Side-chain replacements in a minibinder against an HSP90-like ATPase domain protein

We begin with a helical minibinder of 91 residues, which lays its first helix across a mostly helical face of its target and adds a few contacts from its third. The target is a histidine kinase/HSP90-like ATPase domain-containing protein from Bacteroidota, possibly just one domain of it.

The target sequence: MVANDQSLTVRLIPEEIRKIEQFVDDICDQLFINDTYYGNILMSITELFQALCEKTPGETLKITYNTDYKQIKITAQPIDTEIINIIESDIEIENVLDGQFNKNVYLIKSLVDQYEVSDNALILNFDISALHNEIYKKRADQLHSYLENEKEKKKKEKSSDNI

The starting design: DDDEKEEKKALIEMVFELEIAVKRVVIFRRRPERRGSDHHGATPPTHRVLRTLMRQLETVIATIESRLPGGGGDELERLFERLEEIMDRFA

The predicted pose of the binder on its target:
């Protein structure tokens, strides 16, 4: 069973990108996400991270993941007000190069299935419901069977180790 | 005018496609131990692919700078510098 809520807190300094990469790697491995969705998820978060590192260097960012196994929801908070305003604006592609963070935001919007802003939080949604449903189910069943076997093995080992 | 707007739109779209392609190659290299080592769509050598994509990106940027009033400005320069940093890490 995959945890349906995990969070990561990072500082907005370039070196912290490795923590974000590991966080996304762990989530996508647990859910058997294919490379296309993995790329979309990681790229959108790292684009956001890069913009925030430039705008509010050294500040703290909390990234939260949850899923209902049909969608992956990534929540990033807090987001700088200027970047929120750009997210809420409707930038046409021919104007993307006219502002400092326009490209980051436009690229994020092009990679996610939906997004929403709530106060100072950005929520990114990725629809995985049509993604390799048969393969996902098979691998989830295999993992479940493995974990049940490990539980029985640990119970037997603990009983054998009676002092 | 509409023709100039459509040309600018198309060139910027090519920049985004190339940027995404570069970043996907970098991302793929960072996930070498995917679930069970299934290698669907094995990739060519990363350095050759990145060099080809960067050459294509240089061409599109030069086209934007020469054919569009105002060019790409500071944002395309920043993009190219960032992507060169990625390439230097793979050198």
């Amino acid at each position: 069973m995959v945890a349906n809520d995990q969070s990561l807190t990072v500082r907005l300094i370039p070196e912290e990108i490795r923590k974000i990469e590991q966080f996304v790697d762990d989530i996508c491995d647990q859910l058997f996400i294919n490379d296309t969705y993995y790329g979309n998820i990681l790229m959108s978060i790292t684009e956001l991270f890069q913009a925030l590192c430039e705008k509010t260097p050294g500040e703290t960012l909390k990234i939260t993941y949850n899923t209902d196994y049909k969608q992956i929801k990534i929540t990033a908070q807090p987001i700088d007000t200027e970047i929120i305003n750009i997210i809420e604006s409707d930038i046409e592609i021919e104007n993307v190069l006219d502002g400092q963070f326009n490209k980051n935001v436009y690229l994020i919007k092009s990679l996610v299935d939906q997004y929403e802003v709530s106060d100072n939080a950005l929520i990114l949604n990725f629809d995985i419901s049509a993604l390799h449903n048969e393969i996902y189910k098979k691998r989830a069943d295999q993992l479940h069977s493995y974990l049940e076997n490990e539980k029985e093995k640990k119970k037997k080992e603990k009983s054998s180790d009676n002092i | 005018d509409d023709d100039e707007k459509e040309e600018k739109k198309a060139l910027i779209e090519m920049v985004f496609e190339l940027e995404i392609a570069v970043k996907r190659v970098v991302i793929f290299r960072r996930r070498p131990e995917r679930r069970g080592s299934d290698h669907h769509g094995a990739t060519p050598p990363t350095h050759r692919v990145l060099r080809t994509l960067m050459r294509q990106l240089e061409t599109v940027i030069a086209t934007i700078e020469s054919r569009l009033p105002g060019g790409g400005g500071d944002e395309l320069e920043r993009l190219f510098e960032r992507l060169e940093e990625i390439m230097d890490r793979f050198a």

Follow the binder's first helix from its beginning. Lys5, Lys8 and Ile12 meet the target around Ile93, Glu94 and Leu97. Next, binder Phe16 and Ile20 lie against a patch that includes target Met43, Tyr106 and Leu107. Further on, binder Arg24 reaches target Thr36 and Asn40, and binder Arg30, Arg31 and Arg34 face acidic side chains. The third helix touches the target near Leu97 and Gln50. All structures and outcomes here come from a prediction model, and real binding may differ. We compare each variant with the current lead, initially the starting design.

1. R24I+R34E is predicted to be strongly deleterious. In the current lead, binder Arg24 hydrogen-bonds to target Asn40 and the backbone of Thr36 while resting on Met43, and binder Arg34 forms a salt bridge with target Asp35. The variant cannot be placed reliably on the target, so we can only reason from chemistry. Isoleucine cannot make those hydrogen bonds, and glutamate would bring a negative charge toward an aspartate. Either replacement could be responsible.

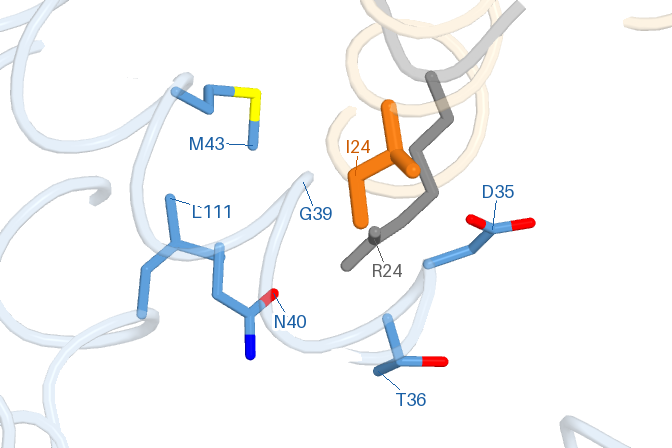
R24I, with the old side chain in gray, the new one in orange, and target residues including Thr36, Asn40 and Met43 in blue. Only one of the repeated predictions is pictured each time, with dashes for its possible hydrogen bonds; the text follows the consensus of the predictions, so the two can differ.

2. For R24Q+R34F, the prediction is also strongly deleterious. Again, no dependable binding arrangement emerges. Glutamine can donate hydrogen bonds but is shorter than arginine and uncharged, and phenylalanine cannot form a salt bridge with target Asp35. As both arginines go together, we cannot separate their contributions.

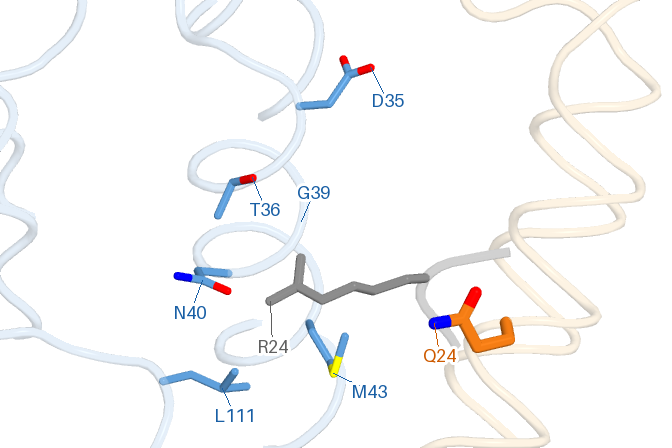
R24Q, laid onto the earlier design's pose, near target Thr36, Asn40 and Met43.

3. R31D, a single replacement, is predicted to be strongly deleterious. Binder Arg31, late in the first helix, pairs with both Asp29 and Asp35 of the target and leans on its Tyr38. With aspartate there, the binder's placement becomes uncertain. The likely reason is that a short, negative side chain gives up both salt bridges and is repelled by the acidic patch.

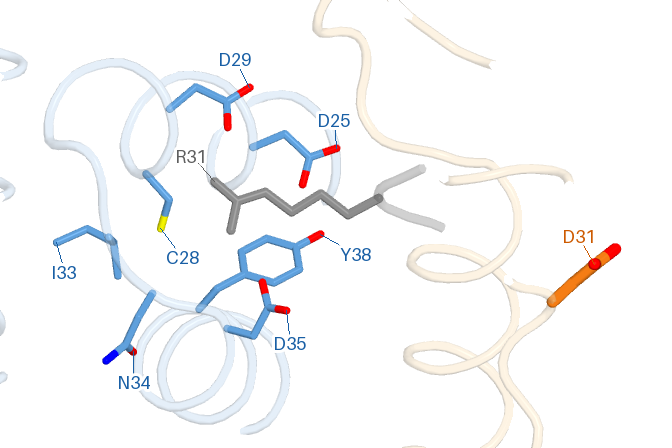
R31D, laid onto the earlier design's pose, near target Asp29, Asp35 and Tyr38.

4. With E19K+I20L, midway along the first helix, we get a strongly deleterious prediction. Binder Glu19 forms a salt bridge with target Lys103, although it also lies near target Glu47, and binder Ile20 sits against target Met43 and Leu107. The variant yields no trustworthy complex to inspect. Lysine might suit Glu47 yet repel Lys103, and leucine branches differently from isoleucine, so either charge or shape may be at fault. The starting design remains the current lead.

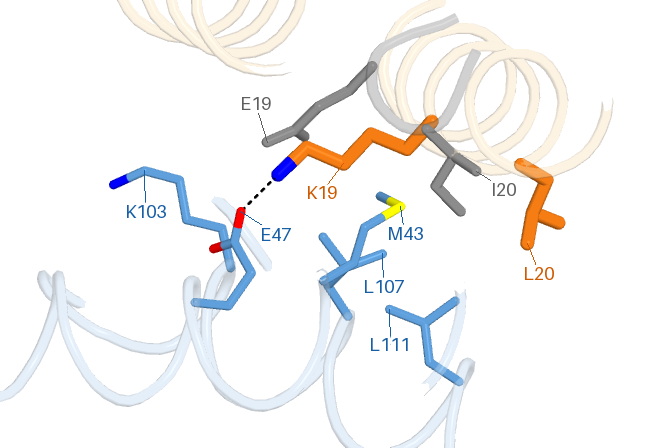
E19K+I20L beside target Met43, Glu47, Lys103 and Leu107.

5. E13K+F16L is predicted to be beneficial. Binder Glu13 rests on target Ile93, which the new lysine only grazes. Binder Phe16 contacts target Ile93, Val96, Lys103 and Tyr106; leucine keeps the last three and exchanges Ile93 for Leu107. Nearby, binder Glu19 settles against target Lys103, although elsewhere binder Ile27 leaves target Gly39 and binder Arg82 loses its salt bridge to target Glu54. A smaller hydrophobic side chain may fit this patch better, but we cannot credit either replacement alone. Both are carried forward.

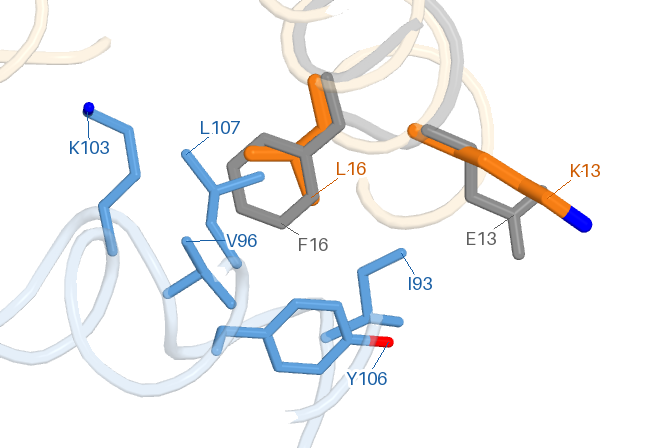
E13K+F16L with target Ile93, Val96, Lys103, Tyr106 and Leu107.

6. K23N is predicted to be neutral. Binder Lys23, in the first helix, lies on target Met43 and makes a salt bridge with target Glu47. Asparagine retains only the methionine contact. This suggests that the charge pair adds little overall, as often happens when water competes for both partners. We keep the lysine.

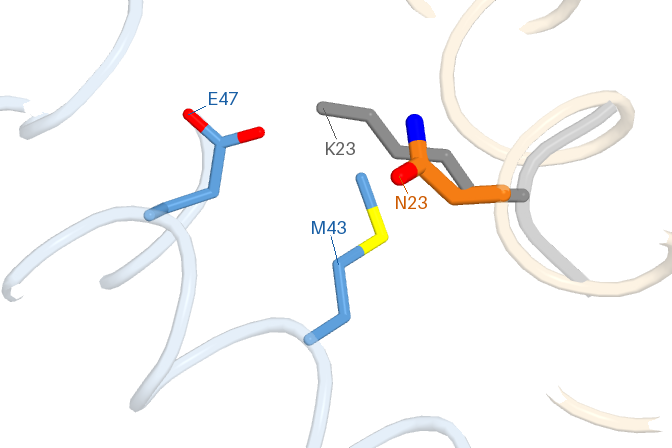
K23N next to target Met43 and Glu47.

7. The prediction for F28H is beneficial. Binder Phe28, toward the end of the first helix, hardly reaches target Asp35, whereas histidine hydrogen-bonds to it. A polar ring plausibly suits a carboxylate neighbour better than a hydrocarbon ring does. Binder Leu16 also picks up target Ile93, and binder Arg82 gains contacts with target Gln50 and Glu54. His28 joins the current lead.

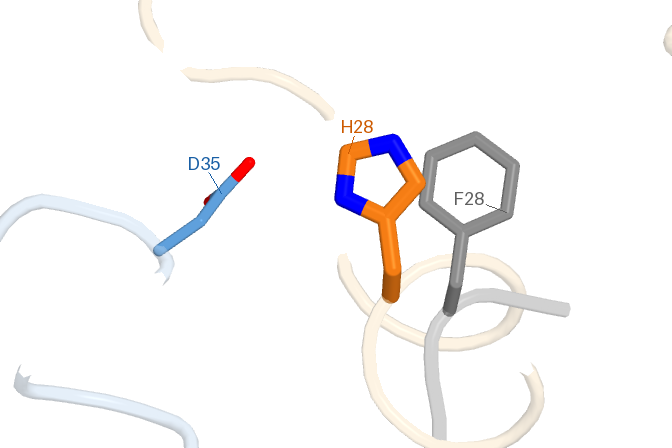
F28H beside target Asp35.

8. Near the start of the first helix, K5R is predicted to be neutral. Binder Lys5 forms a salt bridge with target Glu94, while arginine touches that residue without making the bridge. This particular charge pair therefore seems dispensable, at least while a long positive side chain remains. Lys5 stays.

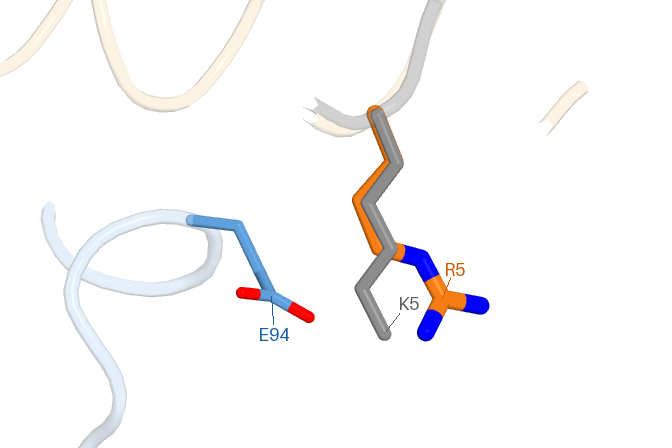
K5R beside target Glu94.

9. E75Q, in the third helix, is predicted to be beneficial. Binder Glu75 lies against target Leu97 and Gln100, where a target helix gives way to a loop. Glutamine stays on Leu97 and adds hydrogen bonds to the backbone of target Leu97 and Gly99. Its amide can donate hydrogen bonds to backbone carbonyls, which a charged carboxylate cannot, and that probably explains the gain. Further along the helix, binder Arg89 comes to rest on target Arg18. This variant becomes the current lead.

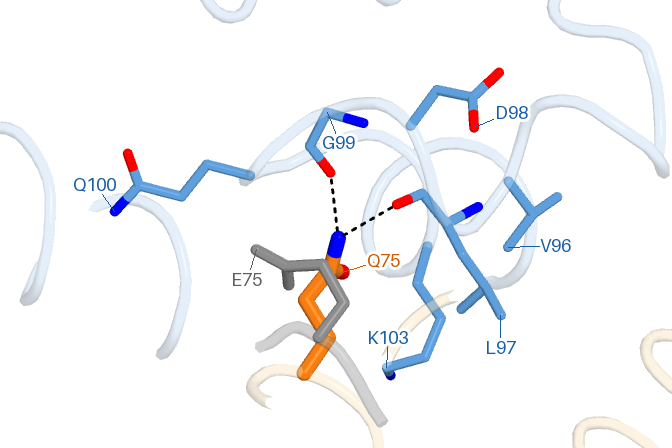
E75Q with target Leu97, Gly99, Gln100 and their neighbours.

10. R24K is predicted to be deleterious. Lysine preserves the positive charge, the hydrogen bond to target Asn40 and the contact with target Met43, but loses the bond to the backbone of target Thr36. Binder Leu79 and Arg89 also lose contacts. Charge alone appears insufficient here: arginine's longer reach and branched tip probably let it serve two partners at once.

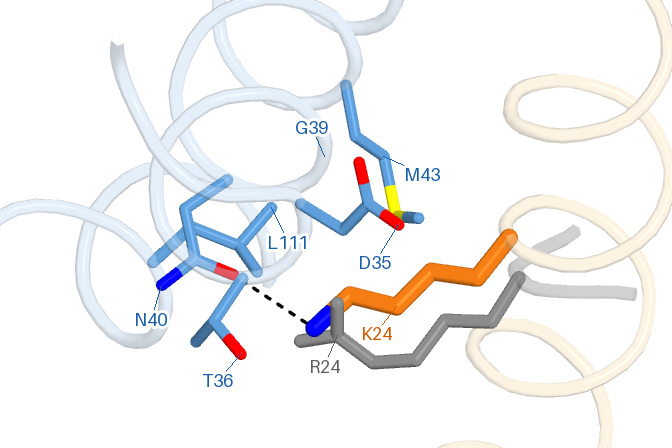
R24K among target Thr36, Asn40 and Met43.

11. R24T likewise gives a deleterious prediction. Threonine makes neither of the arginine's hydrogen bonds and only brushes target Met43, while binder Arg89 comes away from target Arg18. The new side chain is presumably too short to span the gap, despite its hydroxyl group.

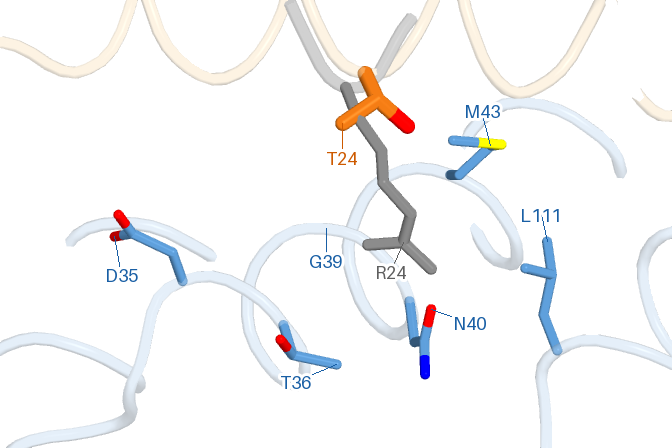
R24T with target Thr36, Asn40 and Met43.

12. At the same position, R24Y is predicted to be strongly deleterious. Tyrosine hydrogen-bonds to target Asn40 and lies against target Gly39 and Met43. The bond to target Thr36 is gone, as is the contact of binder Arg89 with target Arg18. Notice that tyrosine retains more contacts than threonine yet fares worse, so contacts alone do not explain the size of the loss. Perhaps the rigid ring fits poorly against the target helix. We keep Arg24.

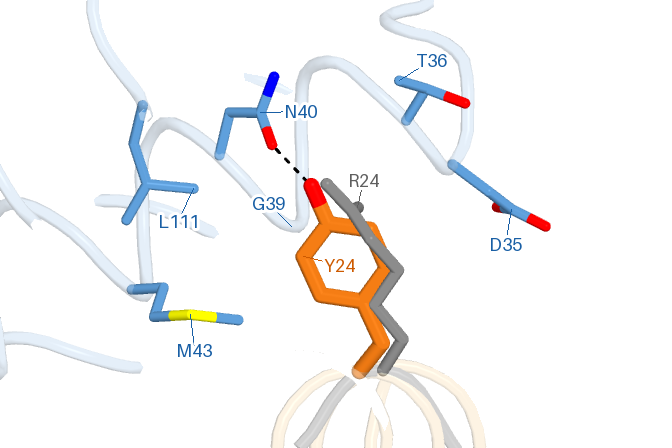
R24Y near target Thr36, Gly39, Asn40 and Met43.

13. A strongly deleterious effect is predicted for I12W. Binder Ile12, early in the first helix, nestles among target Ile93, Glu94, Val96 and Leu97. Tryptophan touches only Ile93 and Leu97. In addition, target Glu94 loses its salt bridge with binder Lys5 and its backbone hydrogen bond with binder Lys8. The bulky ring may wedge this end of the helix away from the target.

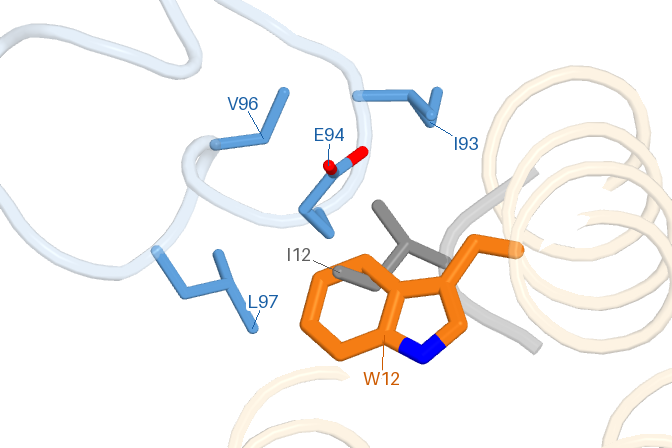
I12W with target Ile93, Glu94, Val96 and Leu97.

14. R89E, near the end of the third helix, is predicted to be deleterious. Binder Arg89 lies against target Arg18, despite their like charges, and forms a salt bridge with target Glu21. You might expect glutamate to pair with Arg18, but it finds no stable partner. Binder Gln75, Leu79 and Arg82 each lose a contact too, although binder Leu16 gains one with target Val96. The arginine may help hold the third helix in place, and it stays.

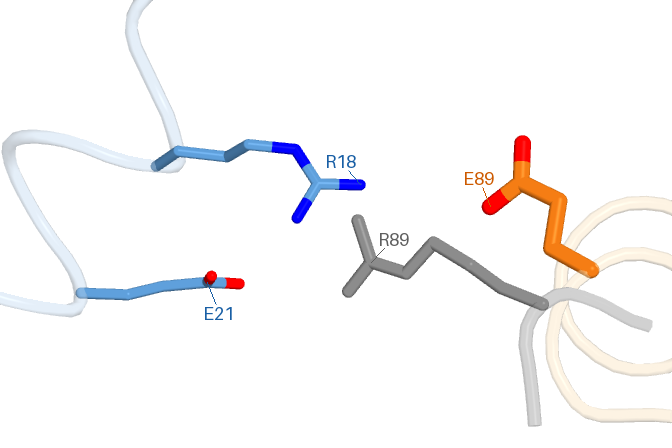
R89E beside target Arg18 and Glu21.

15. Q75N is predicted to be strongly deleterious. Asparagine, one methylene shorter than glutamine, still hydrogen-bonds to the backbone of target Leu97 and Gly99, but no longer packs against Leu97. Binder Lys8 loses its hydrogen bond to target Glu94, while binder Leu16 gains contact with target Val96. The shorter amide may force the binder to shift to reach the loop, though these modest contact changes hardly account for so large an effect.

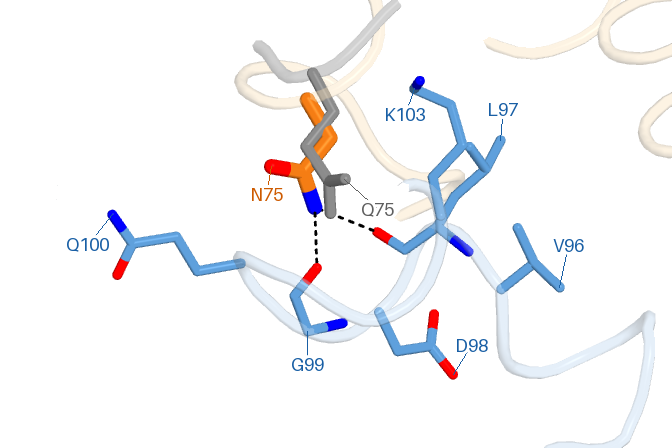
Q75N with target Val96, Leu97, Gly99 and their neighbours.

The best design overall is therefore variant 9, which carries E13K+F16L+F28H+E75Q. Together, these replacements are predicted to be strongly beneficial relative to the start, and the interface is modelled with confidence.

The final sequence: DDDEKEEKKALIKMVLELEIAVKRVVIHRRRPERRGSDHHGATPPTHRVLRTLMRQLETVIATIESRLPGGGGDQLERLFERLEEIMDRFA

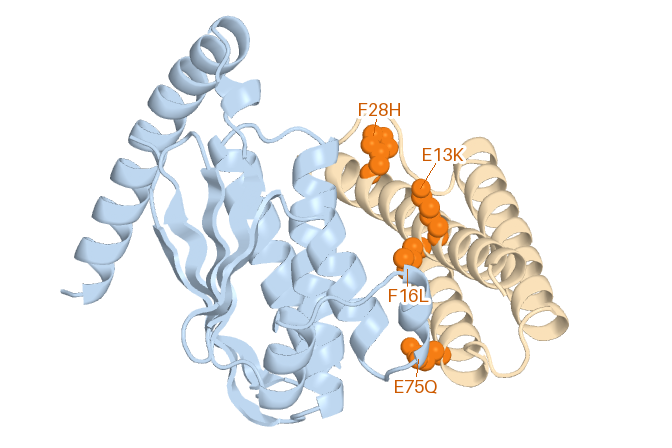
The whole final complex, with the target in pale blue, the binder in pale orange, and the side chains that differ from the start as orange spheres.

So what does this target want from a binder? Along the first helix, the predictions favor moderately sized hydrophobic side chains: Ile12 against the target's Ile93 to Leu97 stretch, and Leu16, tested only together with Lys13, against target Lys103 and Tyr106. Binder Ile20 and Ile27 continue that strip in the model, though neither is tested alone. Further along, the predictions favor Arg24 to link target Thr36 and Asn40, Arg31 to pair with target Asp29 and Asp35, and a hydrogen-bonding His28 beside that same Asp35.

On the third helix, they favor Gln75, an amide long enough both to bond to the target backbone and to rest on target Leu97, and Arg89 opposite target Glu21. Binder positions 5 and 23 tolerate the replacements tried, even at the cost of a salt bridge. The changes to avoid, by these predictions, are an acidic residue at binder position 31 or 89, a bulky ring at 12 or 24, and a shorter side chain at 24 or 75, even one that keeps the same charge or functional group.